The target is a DUF4440 domain-containing protein from Acinetobacter.

Target sequence: MAKATTPEQIPYLFQTAWNEHDMATFASLFCEDASFVNRFGHYVKGIKEIVALHVPIHETIYRDSTLQNEIIELSPITDEVVIIHFWSRLTAGLAHPAGVYQVDTLILAVLIKQQESWLIRALENVTLTNPRTGEAILRDD

Starting nanobody, numbered sequentially along the chain: QLQLVESGGGLVQAGGSMRLSCAASRNIGNPLNGWHRQAPGKQRELVAKIEGGRTNEADSVKGRFTISRDNTKNTVYLQMNSLKVEDTAVYYCAALDLRTEKVYWGQGTQVTVSS

Modelled complex:
């Protein structure tokens, strides 16, 4: 079981679990009572509900998808609580009804330290959008 | 739940036109809709998609095929003009409910373009 010994590891462990479509490893990144909001505004709470949100999409529309994550900023609050912001680029594959496409999102996660491991206590995901049209856009590289 | 019913396929001569319909059994808000096709021995490919009033057609059909949606009928259309023999395939409609991320596929309708 991969454990985050630093908070900076969380975005990359998240990416790896997603890209391997390994929902057991994905679930292990979260606190038991974690809250999760996906890029569409769907709110769930608890590991069981987070897995239920993700298993079907990893078996269907995202089974050949990948993430590429990039840290923006770590904001320490206490020795045991950190806020992290990171970019996440989703590349959807041929399994998706829209065909191959990319979307950029900005993720905020509240991380807590439990017994030398860092876990996600709360995560919220926001699609990068054009404020005039509401359309999803990609950030400049 | 949600069922997608395709209609409008069949046999058509090259150069002809045909319109496919995909009726949803209920409203799912503002979904992403797509038409895909699969020719014998080929991988399934996206033909056209529509989301939020914006449309995209694959390069191989651009200018000949047009996707549209009638929200009052929960129906998505694929207007196919200037049909070619290489357009022969089974055509599938898809709907992605953006609120739940559930995907739905129709059973497929055969389009055969004869020379």
């Amino acid at each position: 079981m991969a454990k985050a010994t630093t908070p900076e590891q969380i975005p990359y462990l998240f990416q790896t679990a997603w890209n391997e479509h390994d929902m057991a490893t994905f679930a292990s990144l979260f606190c038991e009572d974690a809250s999760f909001v996906n890029r569409f505004g769907h709110y769930v709470k608890g590991i069981k509900e987070i897995v239920a949100l993700h298993v079907p999409i990893h078996e269907t529309i995202y089974r050949d998808s990948t993430l590429q994550n990039e840290i923006i900023e770590l904001s320490p609050i206490t020795d045991e609580v950190v806020i992290i912001h990171f970019w996440s680029r989703l590349t959807a594959g041929l399994a998706h009804p829209a065909g191959v496409y990319q979307v950029d999102t900005l993720i905020l996660a509240v991380l807590i330290k439990q017994q030398e491991s860092w876990l996600i206590r709360a995560l919220e995901n926001v699609t990068l959008t054009n404020p005039r049209t509401g359309e999803a856009i990609l950030r400049d590289d | 739940q949600l069922q997608l019913v395709e209609s409008g396929g069949g046999l058509v001569q090259a150069g002809g036109s045909m319109r496919l319909s995909c009726a949803a059994s209920r409203n799912i808000g503002n979904p992403l809709n797509g038409w895909h096709r699969q020719a014998p021995g080929k991988q399934r490919e996206l033909v056209a998609k529509i989301e939020g009033g914006r449309t995209n057609e694959a390069d191989s059909v651009k200018g000949r095929f047009t996707i549209s949606r009638d929200n009052t009928k929960n129906t998505v259309y694929l207007q196919m003009n200037s049909l070619k023999v290489e357009d022969t395939a089974v055509y599938y409609c898809a709907a992605l409910d953006l609120r739940t991320e559930k995907v739905y596929w129709g059973q497929g309708t055969q389009v055969t373009v004869s020379s």

Nothing here is measured: the structures and all effects on binding are a model's predictions.

## Mutant 1: Val103Tyr

We begin in the binder's CDR3 loop with Val103Tyr. The valine rests against the target's Thr60, Ile61 and Pro97.

This mutant ranks far lower than the starting design, which remains our template. The model cannot place it with confidence, perhaps because a ring needs more room than this spot offers.

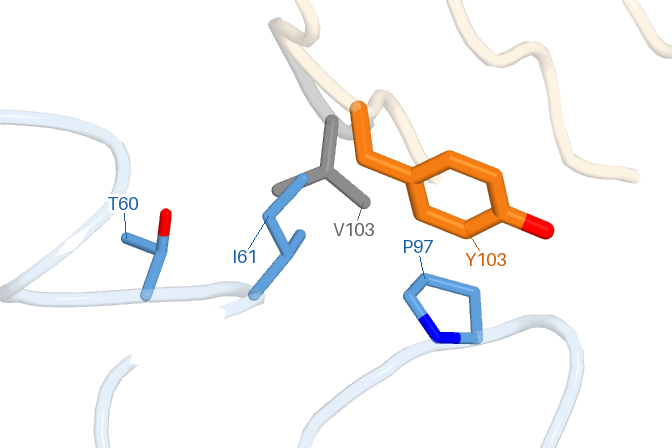
Val103Tyr, with the old side chain in gray, the new one in orange and the target's Thr60, Ile61 and Pro97 in blue. Dashes in these pictures mark polar contacts in a single prediction; the text goes by what most predictions agree on, which may be fewer bonds.

## Mutant 2: Leu98Phe/Val103Gly

Leu98Phe/Val103Gly removes that same valine side chain and enlarges a CDR3 leucine that grazes the target's Phe40.

The pair ranks higher and becomes the template. Gly103 only brushes the target's Ile61 and Pro97, and Phe98 finds no lasting partner. The binder's His36 also stops packing against Pro97, and its Lys49 loses a hydrogen bond to the target's Ala98 backbone. These contacts don't explain the gain, and we cannot credit either mutation alone.

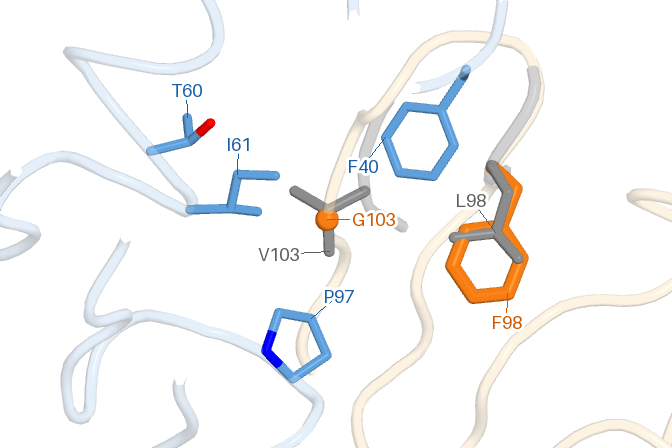
Leu98Phe/Val103Gly beside the target's Phe40, Thr60, Ile61 and Pro97.

## Mutant 3: Ala94Met/Glu101Trp

Next comes Ala94Met/Glu101Trp, both in CDR3. The alanine touches the target's Pro97, while the glutamate lies against its Phe40 and Ile57.

The result ranks far lower, so we keep the template. No reliable binding arrangement emerges. Both side chains grow, and either could be crowding the interface.

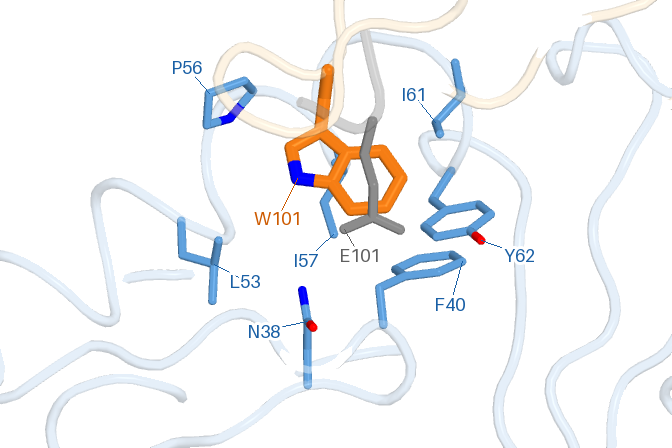
The Glu101Trp mutation amid target residues including Phe40, Ile57, Ile61 and Tyr62.

## Mutant 4: Arg99Tyr

Arg99Tyr exchanges a positive charge for an aromatic ring at a CDR3 position with no consistent hold on the target.

The ranking hardly moves, and the template stays. The tyrosine just reaches the target's His42, probably too lightly to matter.

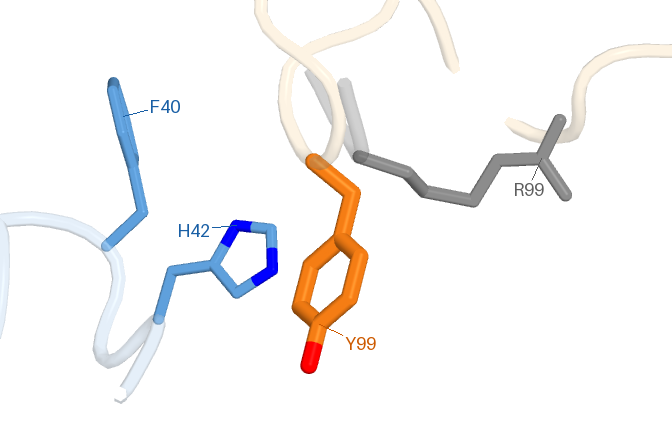
Arg99Tyr near the target's Phe40 and His42.

## Mutant 5: Leu96Tyr

Now consider Leu96Tyr. This CDR3 leucine sits against two nonpolar target residues, Ile61 and Pro97.

Tyrosine ranks higher, and we carry it forward. It keeps both partners and adds the target's His96. In the binder's framework, Trp105 now meets that histidine too and His36 regains its packing with Pro97, although Leu32 in CDR1 lets go of the proline. A broad, flat ring plausibly covers this patch more fully.

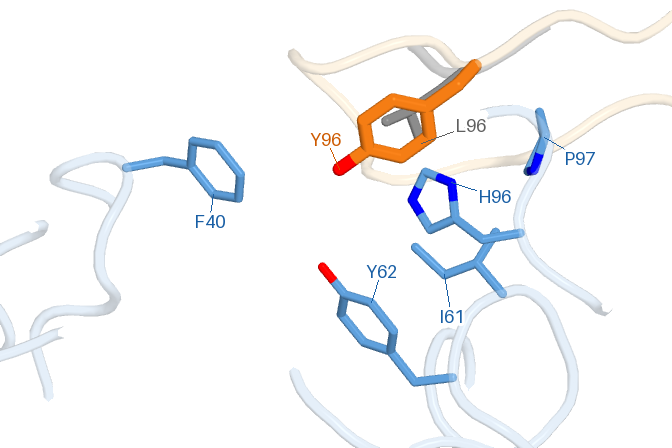
Leu96Tyr with target residues including Ile61, His96 and Pro97.

## Mutant 6: Leu32Met/Ala94Phe

Leu32Met/Ala94Phe alters two loops. The CDR1 leucine contacts the target's Ala98, and the CDR3 alanine contacts the neighboring Pro97.

Together they rank far lower, and neither is kept. Each new residue retains its predecessor's partner, but contacts shift elsewhere. The binder's Arg44 loses a hydrogen bond to the target's Leu94 backbone, and its Leu46 leaves Ala98. Its Glu101 trades packing against the target's Ile57 for a hydrogen bond to Tyr62. The bulky phenylalanine may be nudging the framework away, though the methionine could contribute.

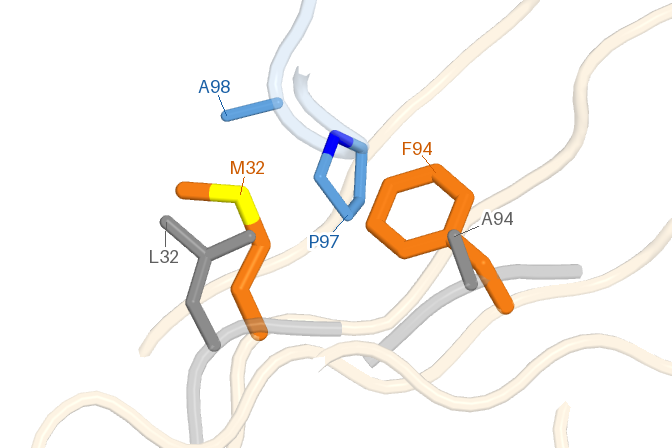
Leu32Met/Ala94Phe beside the target's Pro97 and Ala98.

## Mutant 7: Gly103Trp

With Gly103Trp, the smallest residue becomes the largest. The template's glycine makes only glancing contact with the target's Ile61 and Pro97.

Tryptophan ranks far lower, so glycine stays. The model finds no convincing complex, which echoes the tyrosine at this position and suggests that space is limited.

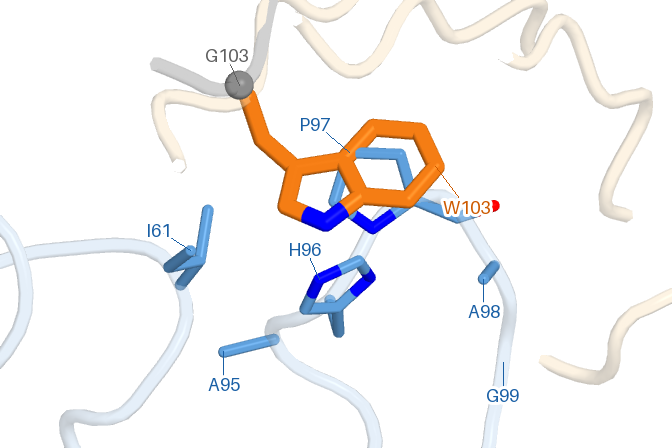
Gly103Trp laid onto the template's pose, with the target's Ile61 and Ala95 through Gly99.

## Mutant 8: Glu101Trp/Gly103Gln

Glu101Trp/Gly103Gln replaces the glutamate lying against the target's Phe40 and Ile57, along with the glycine skimming its Ile61 and Pro97.

We get a far lower ranking and leave the template alone. There is no dependable structure to inspect. Glu101Trp is a suspect, having appeared in two such pairs, but glutamine may also be too long for position 103.

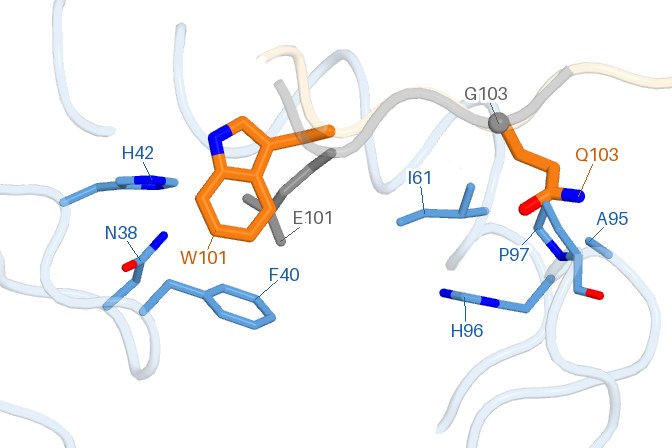
Glu101Trp/Gly103Gln laid onto the template's pose, with target residues including Phe40, Ile61 and Pro97.

## Mutant 9: Tyr96Leu/Gly103Ala

Tyr96Leu/Gly103Ala restores leucine where tyrosine spans the target's Ile61, His96 and Pro97. It also adds a methyl group to the glycine at the edge of that patch.

This combination ranks about level with the template and is not adopted. The binder's Leu96 and Trp105 both lack contact with the target's His96, while its Ala103 and Leu32 settle against Pro97. The added packing may offset what is lost with the ring.

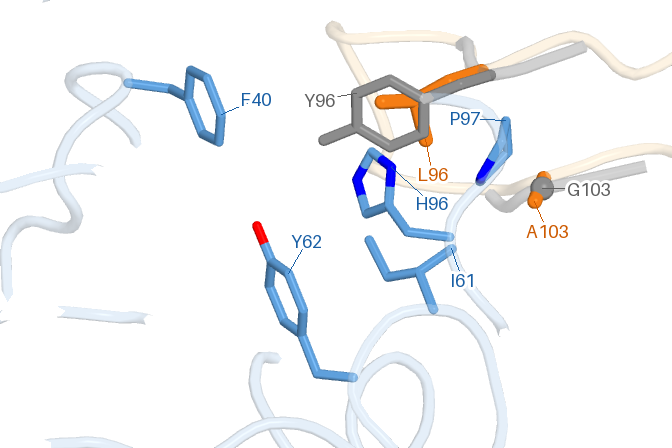
Tyr96Leu/Gly103Ala with target residues including Ile61, His96 and Pro97.

## Mutant 10: Gly103Met

What about a flexible, nonpolar side chain? Gly103Met puts one where glycine lightly touches the target's Ile61 and Pro97.

It ranks far lower and is set aside. The model cannot dock it with any certainty. Since methionine fares like tyrosine and tryptophan, the likely problem here is size, with or without a ring.

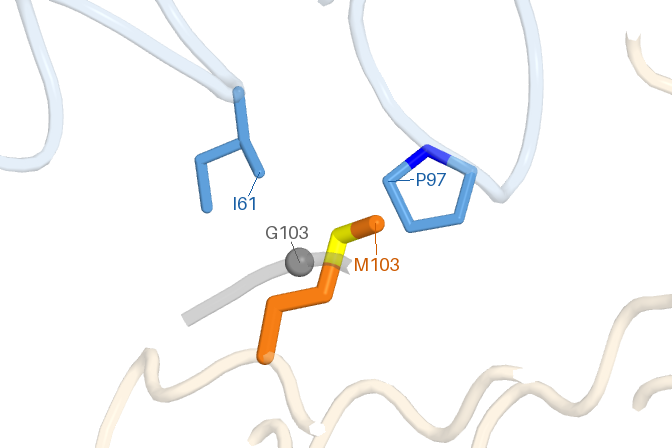
Gly103Met beside the target's Ile61 and Pro97.

## Mutant 11: Tyr96Lys

Tyr96Lys puts a long, positively charged side chain in place of the ring covering the target's Ile61, His96 and Pro97.

Lysine ranks far lower, and tyrosine remains. The new chain still reaches Ile61 and Pro97 but misses His96. The binder's Trp105 comes off His96 and Pro97, and its His36 stops packing against the proline. In exchange, Trp105 hydrogen-bonds to the target's Ala95 backbone and the binder's Leu32 meets Pro97. Burying a charge against this largely nonpolar patch is probably costly.

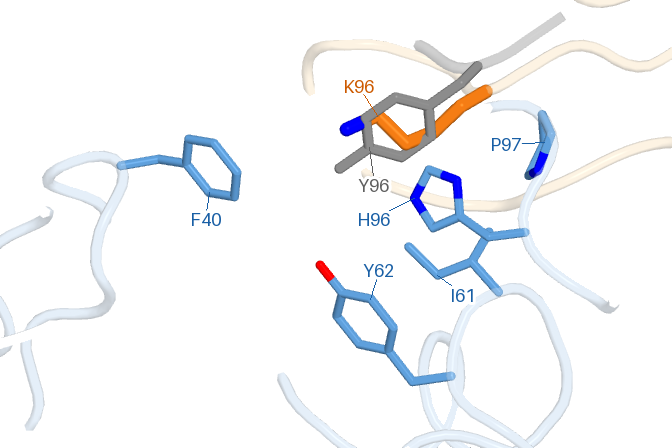
Tyr96Lys among the target's Phe40, Ile61, Tyr62, His96 and Pro97.

## Mutant 12: Thr100Pro

Thr100Pro changes a CDR3 threonine that has no regular partner on the target.

Proline ranks higher and joins the template. It only grazes the target's His42, but the binder's adjacent Glu101 leaves Ile57 on the target to pack against Tyr62 and hydrogen-bond with it. Proline restricts the backbone, so it may help by holding the loop in a shape that suits its neighbor.

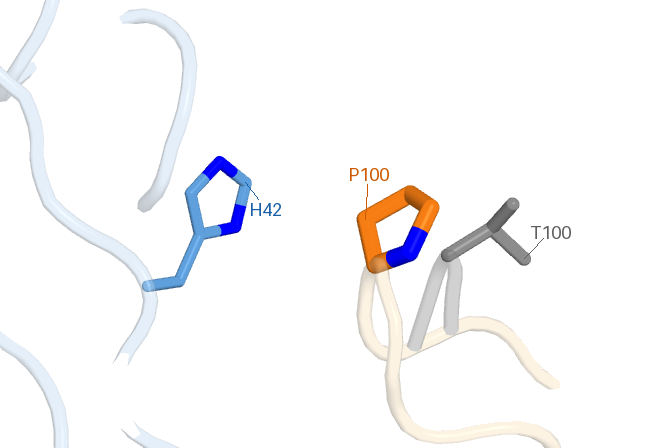
Thr100Pro near the target's His42.

## Mutant 13: Tyr96Leu

Here Tyr96Leu comes on its own, again replacing the ring that contacts the target's Ile61, His96 and Pro97.

The mutant ranks lower, so we retain tyrosine. Leucine holds His96 and Pro97 but gives up Ile61, which the binder's Glu101 picks up. Across these mutants leucine reaches only two of the three partners at once, which may explain tyrosine's advantage.

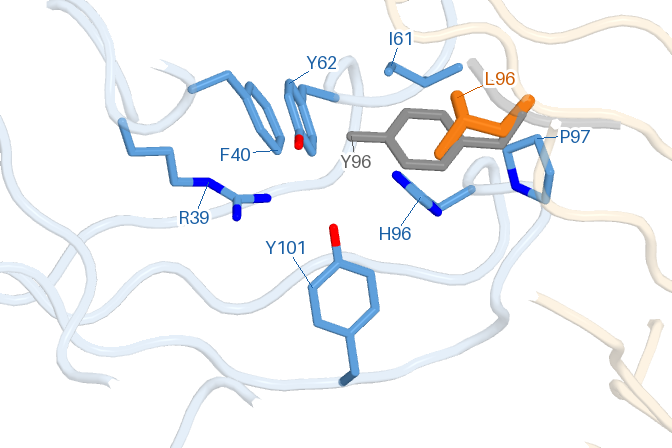
Tyr96Leu with target residues including Phe40, Ile61, His96 and Pro97.

## Mutant 14: Asp97Glu

Asp97Glu lengthens an acidic CDR3 side chain by one carbon. The aspartate makes no persistent contact with the target.

The ranking is essentially unchanged, and aspartate stays. Glutamate finds no stable partner either, so the target probably sees little difference.

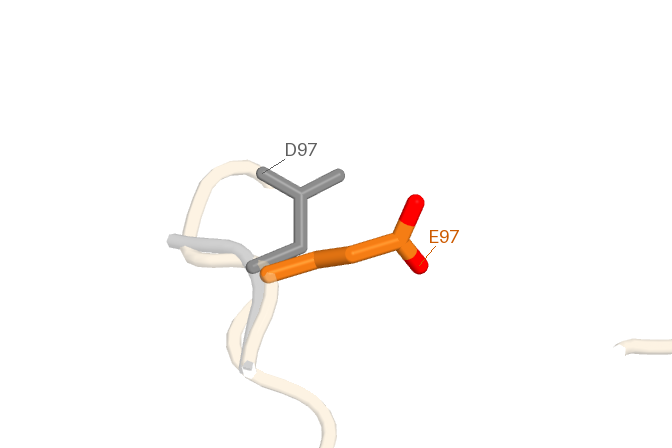
Asp97Glu, with no target residue close enough to draw.

## Mutant 15: Glu101Trp

Now take Glu101Trp alone. In this template, the glutamate leans on the target's Phe40 and Tyr62 and hydrogen-bonds to the latter.

This one ranks far lower and is dropped. No trustworthy complex is predicted. The mutation may therefore account for both earlier pairs containing it, though that doesn't clear its partners. Added bulk and the loss of a hydrogen-bond acceptor are both plausible causes.

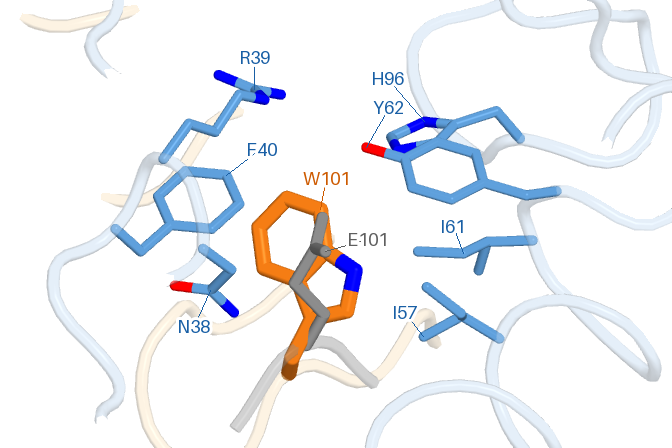
Glu101Trp amid target residues including Phe40, Ile57, Ile61 and Tyr62.

## What the predictions favor

The best design overall carries Leu96Tyr/Leu98Phe/Thr100Pro/Val103Gly. It ranks far higher than the start, with moderate confidence in its predicted interface.

Final sequence: QLQLVESGGGLVQAGGSMRLSCAASRNIGNPLNGWHRQAPGKQRELVAKIEGGRTNEADSVKGRFTISRDNTKNTVYLQMNSLKVEDTAVYYCAAYDFRPEKGYWGQGTQVTVSS

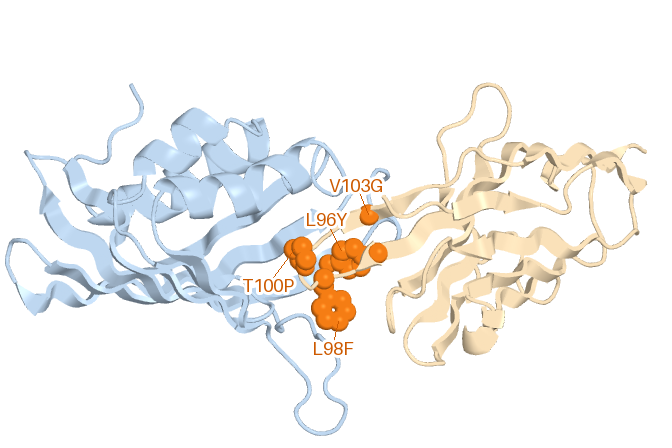
The whole final complex, with the target in pale blue, the binder in pale orange and the side chains that differ from the start as orange spheres.

So what does this target want? The modelled interface centers on its loop from His96 to Gly99, together with Ile61. The binder surrounds that loop with Leu32, His36, Leu46, Ala94, Tyr96 and Trp105, and hydrogen-bonds to its backbone through His36 and Lys49. The binder's Arg54 adds a salt bridge to the target's Glu135, though no mutant tests its value.

At binder position 96, the predictions favor tyrosine over leucine, and strongly over lysine. They favor proline at 100, followed by a glutamate that can reach the target's Phe40 and Tyr62. The binder's Phe98 also ends up against Phe40, but its separate contribution is unknown. The changes tried at 97 and 99 make little difference.

Position 103 does best small, with glycine in the top design and alanine apparently tolerated. The predictions argue against tyrosine, tryptophan or methionine there, and against tryptophan at 101. Large side chains at 94 also look risky, although we see them only in double mutants.